# Nanobody recognition of an RRM domain-containing protein from Agaricomycotina

Target sequence: MSFTQPNATLYVHNLNDKVKKEELRTQLYALFTTYGRVVDIVAMKGPRMRGQAFLVFADLAGATAALRACEGIVFYDKPMVRRRLMEFR

Starting nanobody, numbered sequentially along the chain like the target: EVQLQASGGGFVQPGGSLRLSCAASGAIFGVISVGWFRQAPGKEREFVSAINWISSRIHYYADSVKGRFTISRDNSKNTVYLQMNSLRAEDTATYYCAWRTITDGPREVEYWGQGTQVTVSS

Here is the predicted structure of the unmutated complex.
Amino acid sequence: MSFTQPNATLYVHNLNDKVKKEELRTQLYALFTTYGRVVDIVAMKGPRMRGQAFLVFADLAGATAALRACEGIVFYDKPMVRRRLMEFR
Amino acid sequence: EVQLQASGGGFVQPGGSLRLSCAASGAIFGVISVGWFRQAPGKEREFVSAINWISSRIHYYADSVKGRFTISRDNSKNTVYLQMNSLRAEDTATYYCAWRTITDGPREVEYWGQGTQVTVSS
């Protein structure tokens, strides 16, 4: 049984963790805003959350477009990996 | 190992209020979404409410509970609440909380609590 729906949030990983978090947020915003309205970008603290971020879109259409764009795009010398999250709804 | 403790259930008269709590313990990390579900005897489990942990401004409610139930979280704890007001007999059920997390990076994992009983009766 599933109570989950596609989330308007993308989970991004394999990011360059030598880039300062504020610079990372700024450049991720610039990159992904072309696919839809970005509401927030969250880079959680802690050693297990290094090189990871969550891209919160205003709607699913933007998140879907961003998911499908340029798979394997290189970002700060590392190929970005991203996927859609599922949430309870 | 992650364990979920749902609490706050009890007996209440129609029109009354209860506040449920769901506390997560253990090495919980990368929380995505937390939800409340309920199941009455002989019925299928149904969705009640959910909160997006990443953007806690996003809340979902089943139509049957909108305006009466409020989901919230404690930012300093791994705890989620369900404030239940204007309770009705139809709200009688075992209430379960569930957490979705990123545990191995690319994988999502669901954890389910044992539930807490809510009984609304005259």

Every structure and outcome here reflects how a predictive model sees the interface, and none is a laboratory measurement.

## CDR1 and the middle of CDR3

The first mutant, G30L, replaces a CDR1 glycine that only grazes target Met49. Compared with the starting design, it is predicted to preserve affinity. Leu30 reaches target Met44 and Phe54, and binder Arg100 picks up target Glu87, but these contacts bring no evident benefit and the glycine stays.

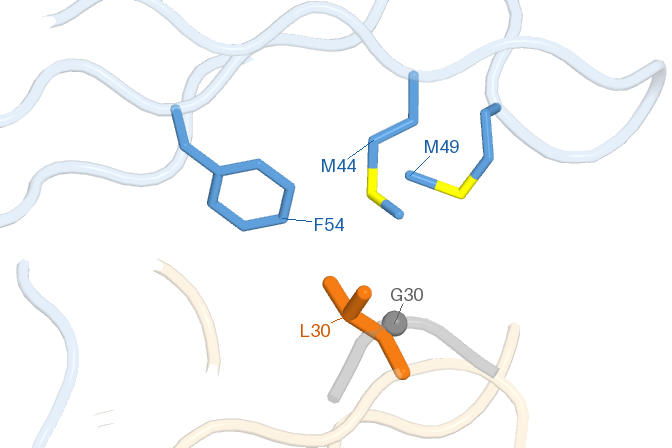
G30L beside target Met44, Met49 and Phe54, with the old side chain gray, the new one orange and target residues blue. Only one of the repeated predictions is pictured each time, with dashes for its possible hydrogen bonds; only those that persist from model to model count as bonds in the text.

F29W/P106Y changes CDR1 Phe29, which lies against target Arg48 and Met49, and CDR3 Pro106, whose backbone hydrogen-bonds to target Arg83. The computed result is better binding, and this mutant becomes the current lead. Trp29 rests on Arg48, while Tyr106 keeps the backbone bond and adds target Tyr11, His13 and Gln52. An aromatic ring suits such a partly aromatic, partly polar surface, although either replacement could be responsible.

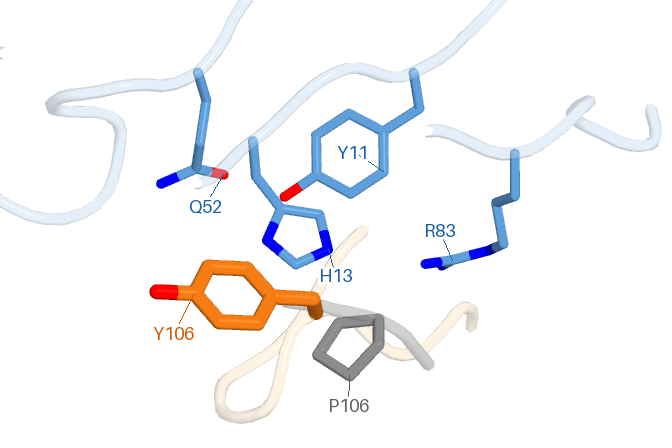
P106Y with target Tyr11, His13, Gln52 and Arg83.

G30A adds a methyl group to the binder where glycine now brushes target Met44 and Met49. Modelling suggests that the binder gains affinity, and the replacement is carried forward. Ala30 nestles against both methionines and target Phe54, while binder Trp29 gains target Gln52. Alanine may fill a shallow hydrophobic hollow and steady the loop. Leucine's greater bulk may offset such benefits, though it was tried in a different background.

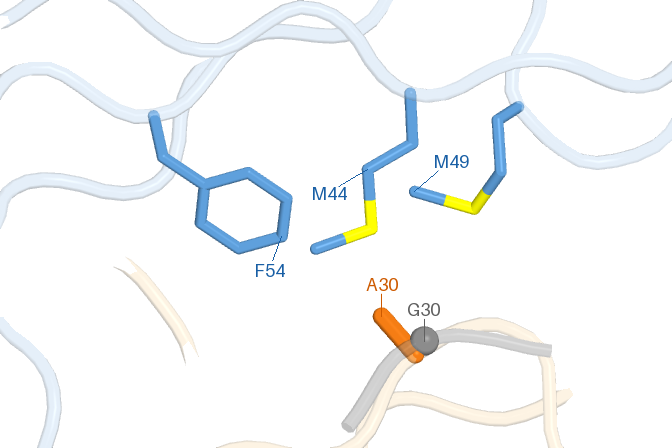
G30A among target Met44, Met49 and Phe54.

I32F/Y106E alters CDR1 Ile32, which touches target Leu85, together with the new CDR3 tyrosine. I read this mutant as a large loss for predicted binding. Phe32 still meets Leu85, and Glu106 hydrogen-bonds to target His13, but it gives up Tyr11 and Gln52. A carboxylate probably cannot match the ring's broad coverage, and the bulkier Phe32 may also disturb CDR1.

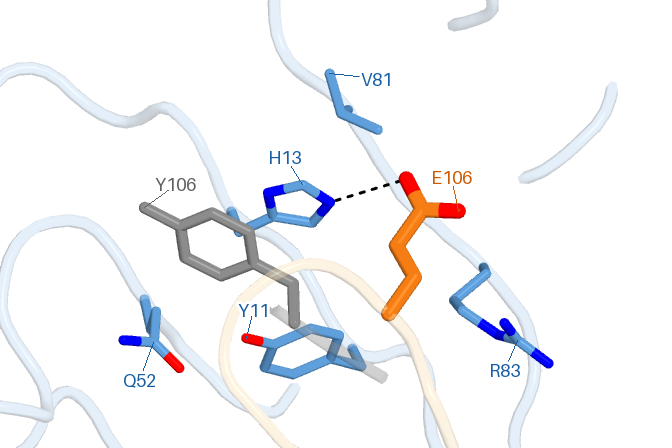
Y106E near target Tyr11, His13, Gln52 and Arg83.

I32T/Y106D places smaller polar residues at the same binder positions, which face target Leu85 and the patch around Tyr11. Predicted affinity moves downward. Thr32 retains Leu85, and Asp106 forms a hydrogen bond to target His13 and a salt bridge with Arg83. Tyr11 and Gln52 are again released, suggesting that charge pairing does not repay the lost packing, although threonine may share the cost.

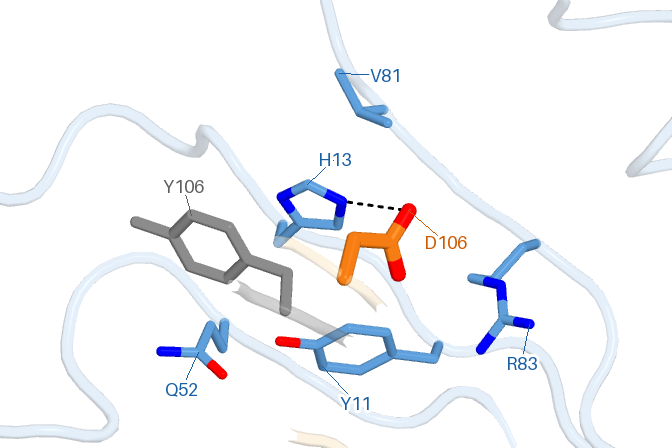
Y106D near target Tyr11, His13, Gln52 and Arg83.

## The surfaces around target Phe54 and Phe88

I28V/I102L modifies CDR1 Ile28, in marginal contact with target Arg48, and CDR3 Ile102, which sits on target Tyr11 and Phe54. Relative to the current lead, it is predicted to reduce affinity. Leu102 keeps both aromatic partners, but Val28 has no stable contact, and binder Trp29 and Ala30 each lose part of their packing. Even conservative replacements appear able to unsettle CDR1.

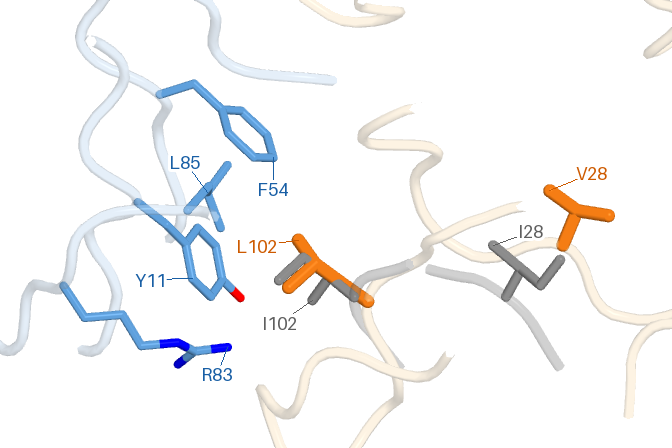
I28V/I102L, with target Tyr11, Phe54, Arg83 and Leu85.

A98D/E110I replaces two CDR3 residues that both lie against target Phe88. The computed outcome is far worse. The binder shifts, leaving Asp98 to skim target Phe3 and Ile110 without a lasting partner. Forcing a charge against a phenyl ring, where only a methyl group sat, is a plausible cause, but the removal of Glu110 cannot be judged separately.

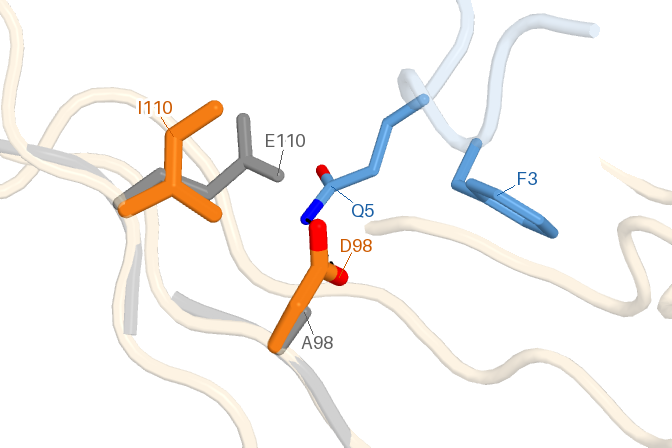
A98D/E110I near target Phe3 and Gln5, with the old binder laid onto the new pose.

S33Y/I102L pairs the leucine replacement over target Tyr11 and Phe54 with a change to CDR1 Ser33, which touches target Glu87 and hydrogen-bonds to the Phe88 backbone. In the model, the binder loses much of its affinity. Tyr33 leans on Phe88 without that bond, and the pose moves, while Leu102 keeps its partners. The serine site probably lacks room for a ring, though leucine may contribute.

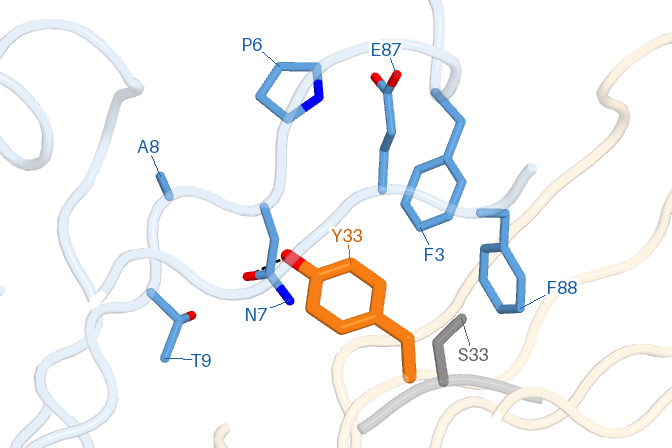
S33Y with nearby target residues, including Asn7, Glu87 and Phe88.

A30P/V34I changes binder Ala30, set among target Met44, Met49 and Phe54, and Val34, at the fringe of target Phe88. This amounts to a large loss for predicted binding. Ile34 remains peripheral, Pro30 loses Met44, and binder Trp29 withdraws from target Met49 and Gln52. Proline's constrained backbone may distort CDR1, or the extra bulk at position 34 may strain it.

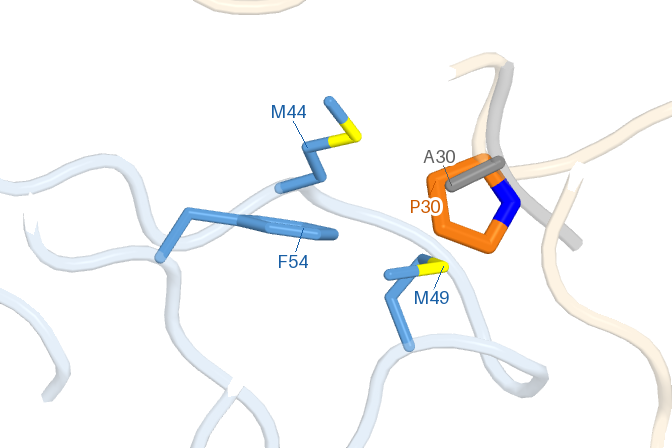
A30P beside target Met44, Met49 and Phe54.

I32L/R100H alters the binder's contact with target Leu85 and replaces CDR3 Arg100, which spans target Thr4, Met86, Glu87 and Phe88 and hydrogen-bonds to the Met86 backbone. Predicted affinity holds about level, and the current lead stays. Leu32 adds target Phe54, while His100 keeps the backbone bond and the packing on Met86 and Phe88. These may be the contacts that matter at position 100, unless the two replacements offset each other.

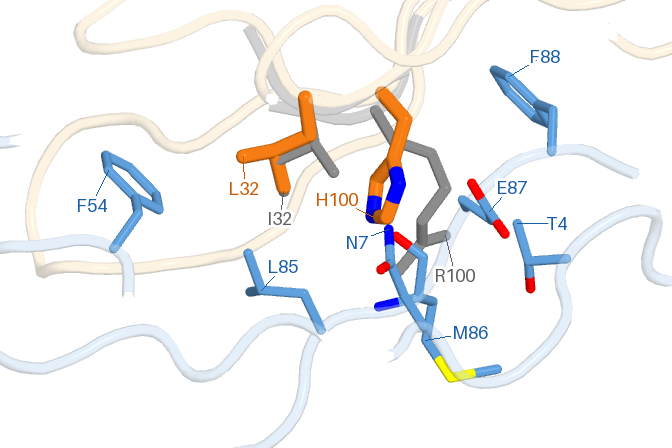
I32L/R100H with target Thr4, Phe54, Leu85, Met86, Glu87 and Phe88.

R100W/I102D replaces that same arginine, bonded to target Met86, and the isoleucine covering target Tyr11 and Phe54. Against the current lead, it is predicted to reduce affinity sharply. The model finds no reliable arrangement of the complex, so new contacts cannot be assigned. Tryptophan may crowd its site, and aspartate would be costly to bury against aromatic rings.

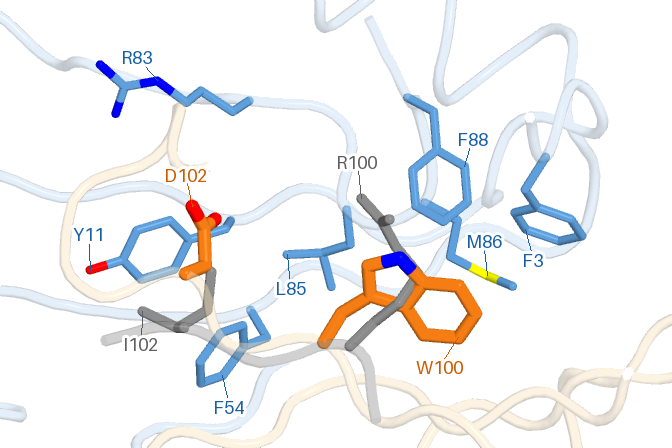
R100W/I102D with target residues including Tyr11, Phe54, Met86 and Phe88.

## The edges near target Arg48, His13 and Val56

W29F/I32Y restores the original phenylalanine where binder Trp29 touches target Arg48, Met49 and Gln52, and enlarges the residue facing target Leu85. The computed binding is worse. Phe29 holds only Arg48. Tyr32 keeps Leu85, adds target Phe54 and hydrogen-bonds to the Met86 backbone, yet binder Ala30 loses target Met44. The smaller ring at 29, crowding at 32, or both may outweigh the new bond.

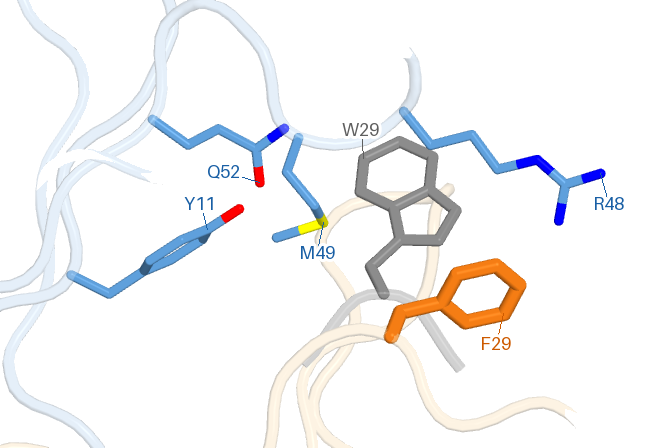
W29F with target Tyr11, Arg48, Met49 and Gln52.

I28Q makes a polar residue of the CDR1 isoleucine that scarcely reaches target Arg48. Modelling suggests that the binder loses affinity. Gln28 is equally marginal, but neighbouring Trp29 lets go of target Met49 and Gln52, as it does in the mutant containing Val28. Ile28 therefore seems to act indirectly, by supporting the loop that presents the tryptophan.

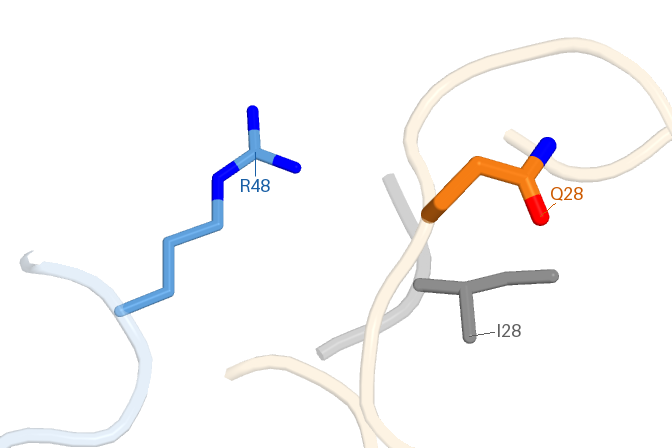
I28Q beside target Arg48.

W29Y/Y106P changes the binder tryptophan on target Arg48, Met49 and Gln52 and the tyrosine on target Tyr11, His13 and Gln52. I take this as a large loss for predicted binding. Tyr29 hydrogen-bonds to Arg48 and keeps Met49, while Pro106 retains Tyr11, His13 and the backbone bond to target Arg83. Neither reaches Gln52, so the original pair of rings may matter for covering this surface from both loops.

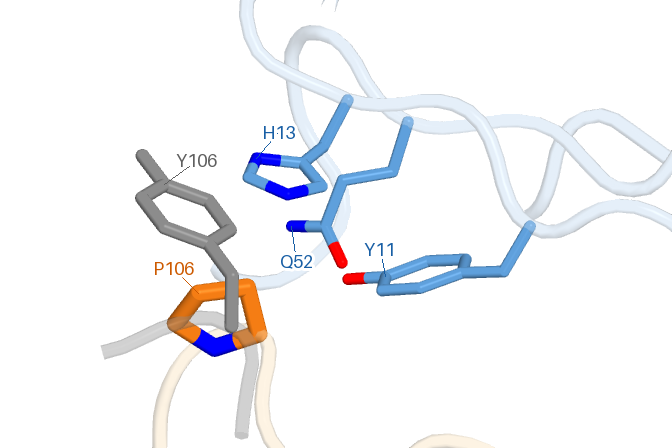
Y106P with target Tyr11, His13 and Gln52.

Y106H alone exchanges the binder's ring over target Tyr11, His13 and Gln52 for a smaller one. Predicted affinity is essentially unmoved, and tyrosine is retained. His106 keeps all these partners and the backbone bond to target Arg83, adding a hydrogen bond to Tyr11. A flat ring thus appears more important here than the tyrosine hydroxyl.

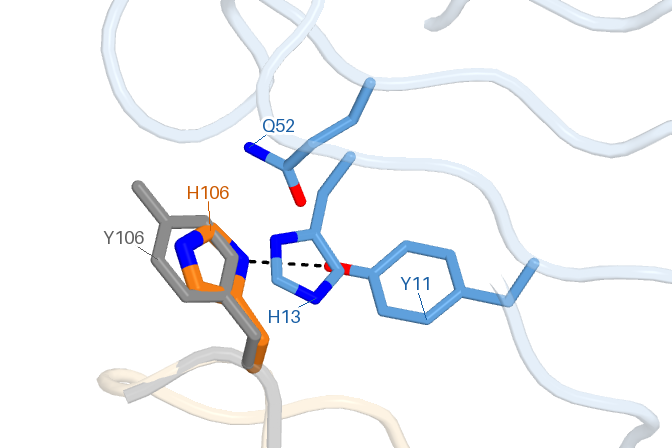
Y106H with target Tyr11, His13 and Gln52.

I32Y/S33T modifies adjacent CDR1 residues, one touching target Leu85 and the other bonded to the target Phe88 backbone. It is predicted to bind much more weakly than the current lead. Tyr32 again reaches target Phe54 and the Met86 backbone. Thr33 contacts target Glu87 and Phe88 but lacks serine's hydrogen bond, and binder Trp29 and Ala30 lose contacts. Both mutants that replace Ser33 forfeit this bond, which suggests a tight geometric requirement, though neither isolates it.

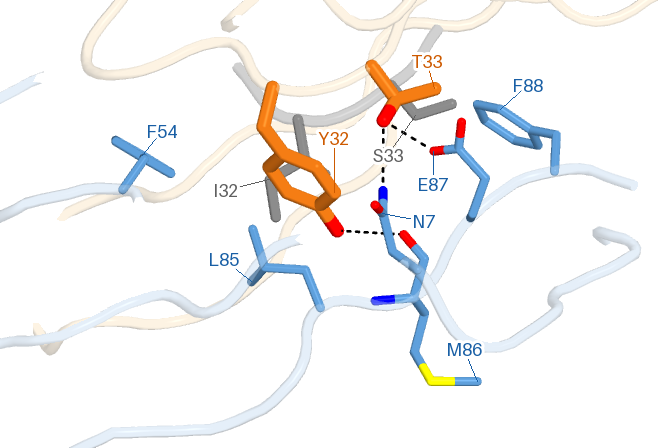
I32Y/S33T with target Phe54, Leu85, Met86, Glu87 and Phe88.

S55Y enlarges a CDR2 serine that rests against target Val56. The computed result is equivalent to the current lead, which is kept. Tyr55 maintains Val56 and extends to target Val39. This edge apparently has room for a ring but offers little reward for it.

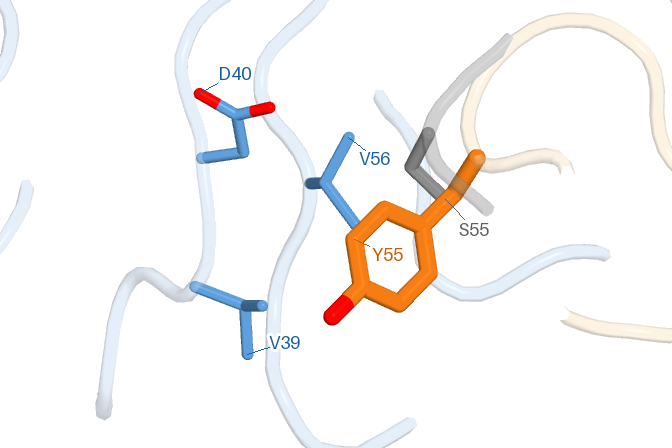
S55Y near target Val39, Asp40 and Val56.

S55A/Y106T removes the hydroxyl from that serine beside target Val56 and the ring from the binder residue on target Tyr11, His13 and Gln52. The modelled binder loses affinity. Ala55 only brushes Val56. Thr106 keeps Tyr11, His13 and the backbone bond to target Arg83, but neither it nor binder Trp29 reaches Gln52. Every non-aromatic residue tried at 106 misses Gln52, making threonine the likelier cause without excluding alanine.

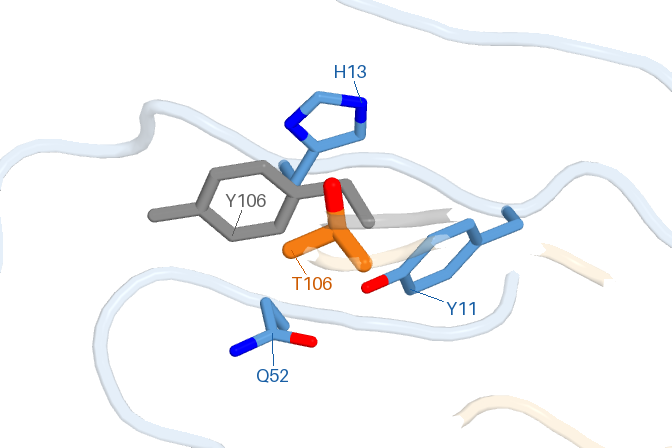
Y106T with target Tyr11, His13 and Gln52.

## CDR3 residues outside the main contacts

W99Y/D104E replaces binder Trp99, which makes only glancing contact with target Phe88, and Asp104, which has no persistent partner on the target. This mutant is a gain for predicted binding and becomes the current lead. Tyr99 and Glu104 remain as peripheral as their predecessors, so the contacts do not explain the result. An effect on the shape of CDR3 is possible.

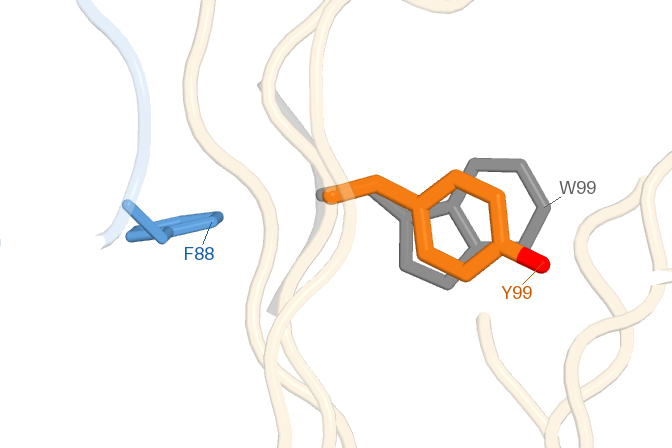
W99Y beside target Phe88.

## What the target wants from a binder

The best design overall carries F29W/G30A/W99Y/D104E/P106Y. It is predicted to bind far better than the starting nanobody, and its interface is modelled with confidence.

Final sequence: EVQLQASGGGFVQPGGSLRLSCAASGAIWAVISVGWFRQAPGKEREFVSAINWISSRIHYYADSVKGRFTISRDNSKNTVYLQMNSLRAEDTATYYCAYRTITEGYREVEYWGQGTQVTVSS

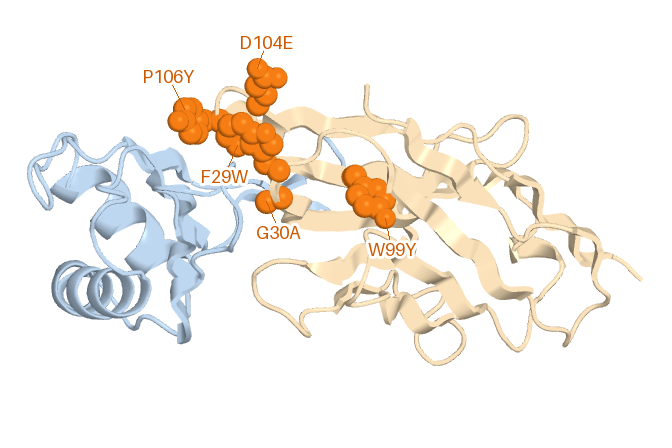
The final complex, with the target pale blue, the binder pale orange and side chains that differ from the start as orange spheres.

The predictions favor a close fit around target Phe88, supplied by binder Phe37, Ala50, Ala98, Arg100 and Glu110, with small Ser33 bonding to its backbone. Position 100 should keep its hydrogen bond to target Met86, as both arginine and histidine do. Binder Phe37, Arg45 and Phe47 cover target Phe3, Asn52 and Tyr60 bond to target Glu87, and Glu108 pairs with target Arg83, although these residues were never varied.

Across the target's strands and adjoining loop, the predictions favor aliphatic binder residues at 32 and 102, against Leu85 and the Tyr11–Phe54 pair respectively, and tyrosine or histidine at 106 over Tyr11, His13 and Gln52. In CDR1 they favor tryptophan at 29, supported by Ile28, and alanine at 30 against target Met44, Met49 and Phe54. Tyr99 and Glu104 are favored as a pair, while position 55 tolerates bulk.

The features to avoid, inferred mostly from paired replacements, are acidic residues at binder positions 98, 102 and 106, aromatic rings at 32, anything larger than serine at 33, and proline at 30. New hydrogen bonds and salt bridges do not secure a predicted gain when the surrounding packing is lost.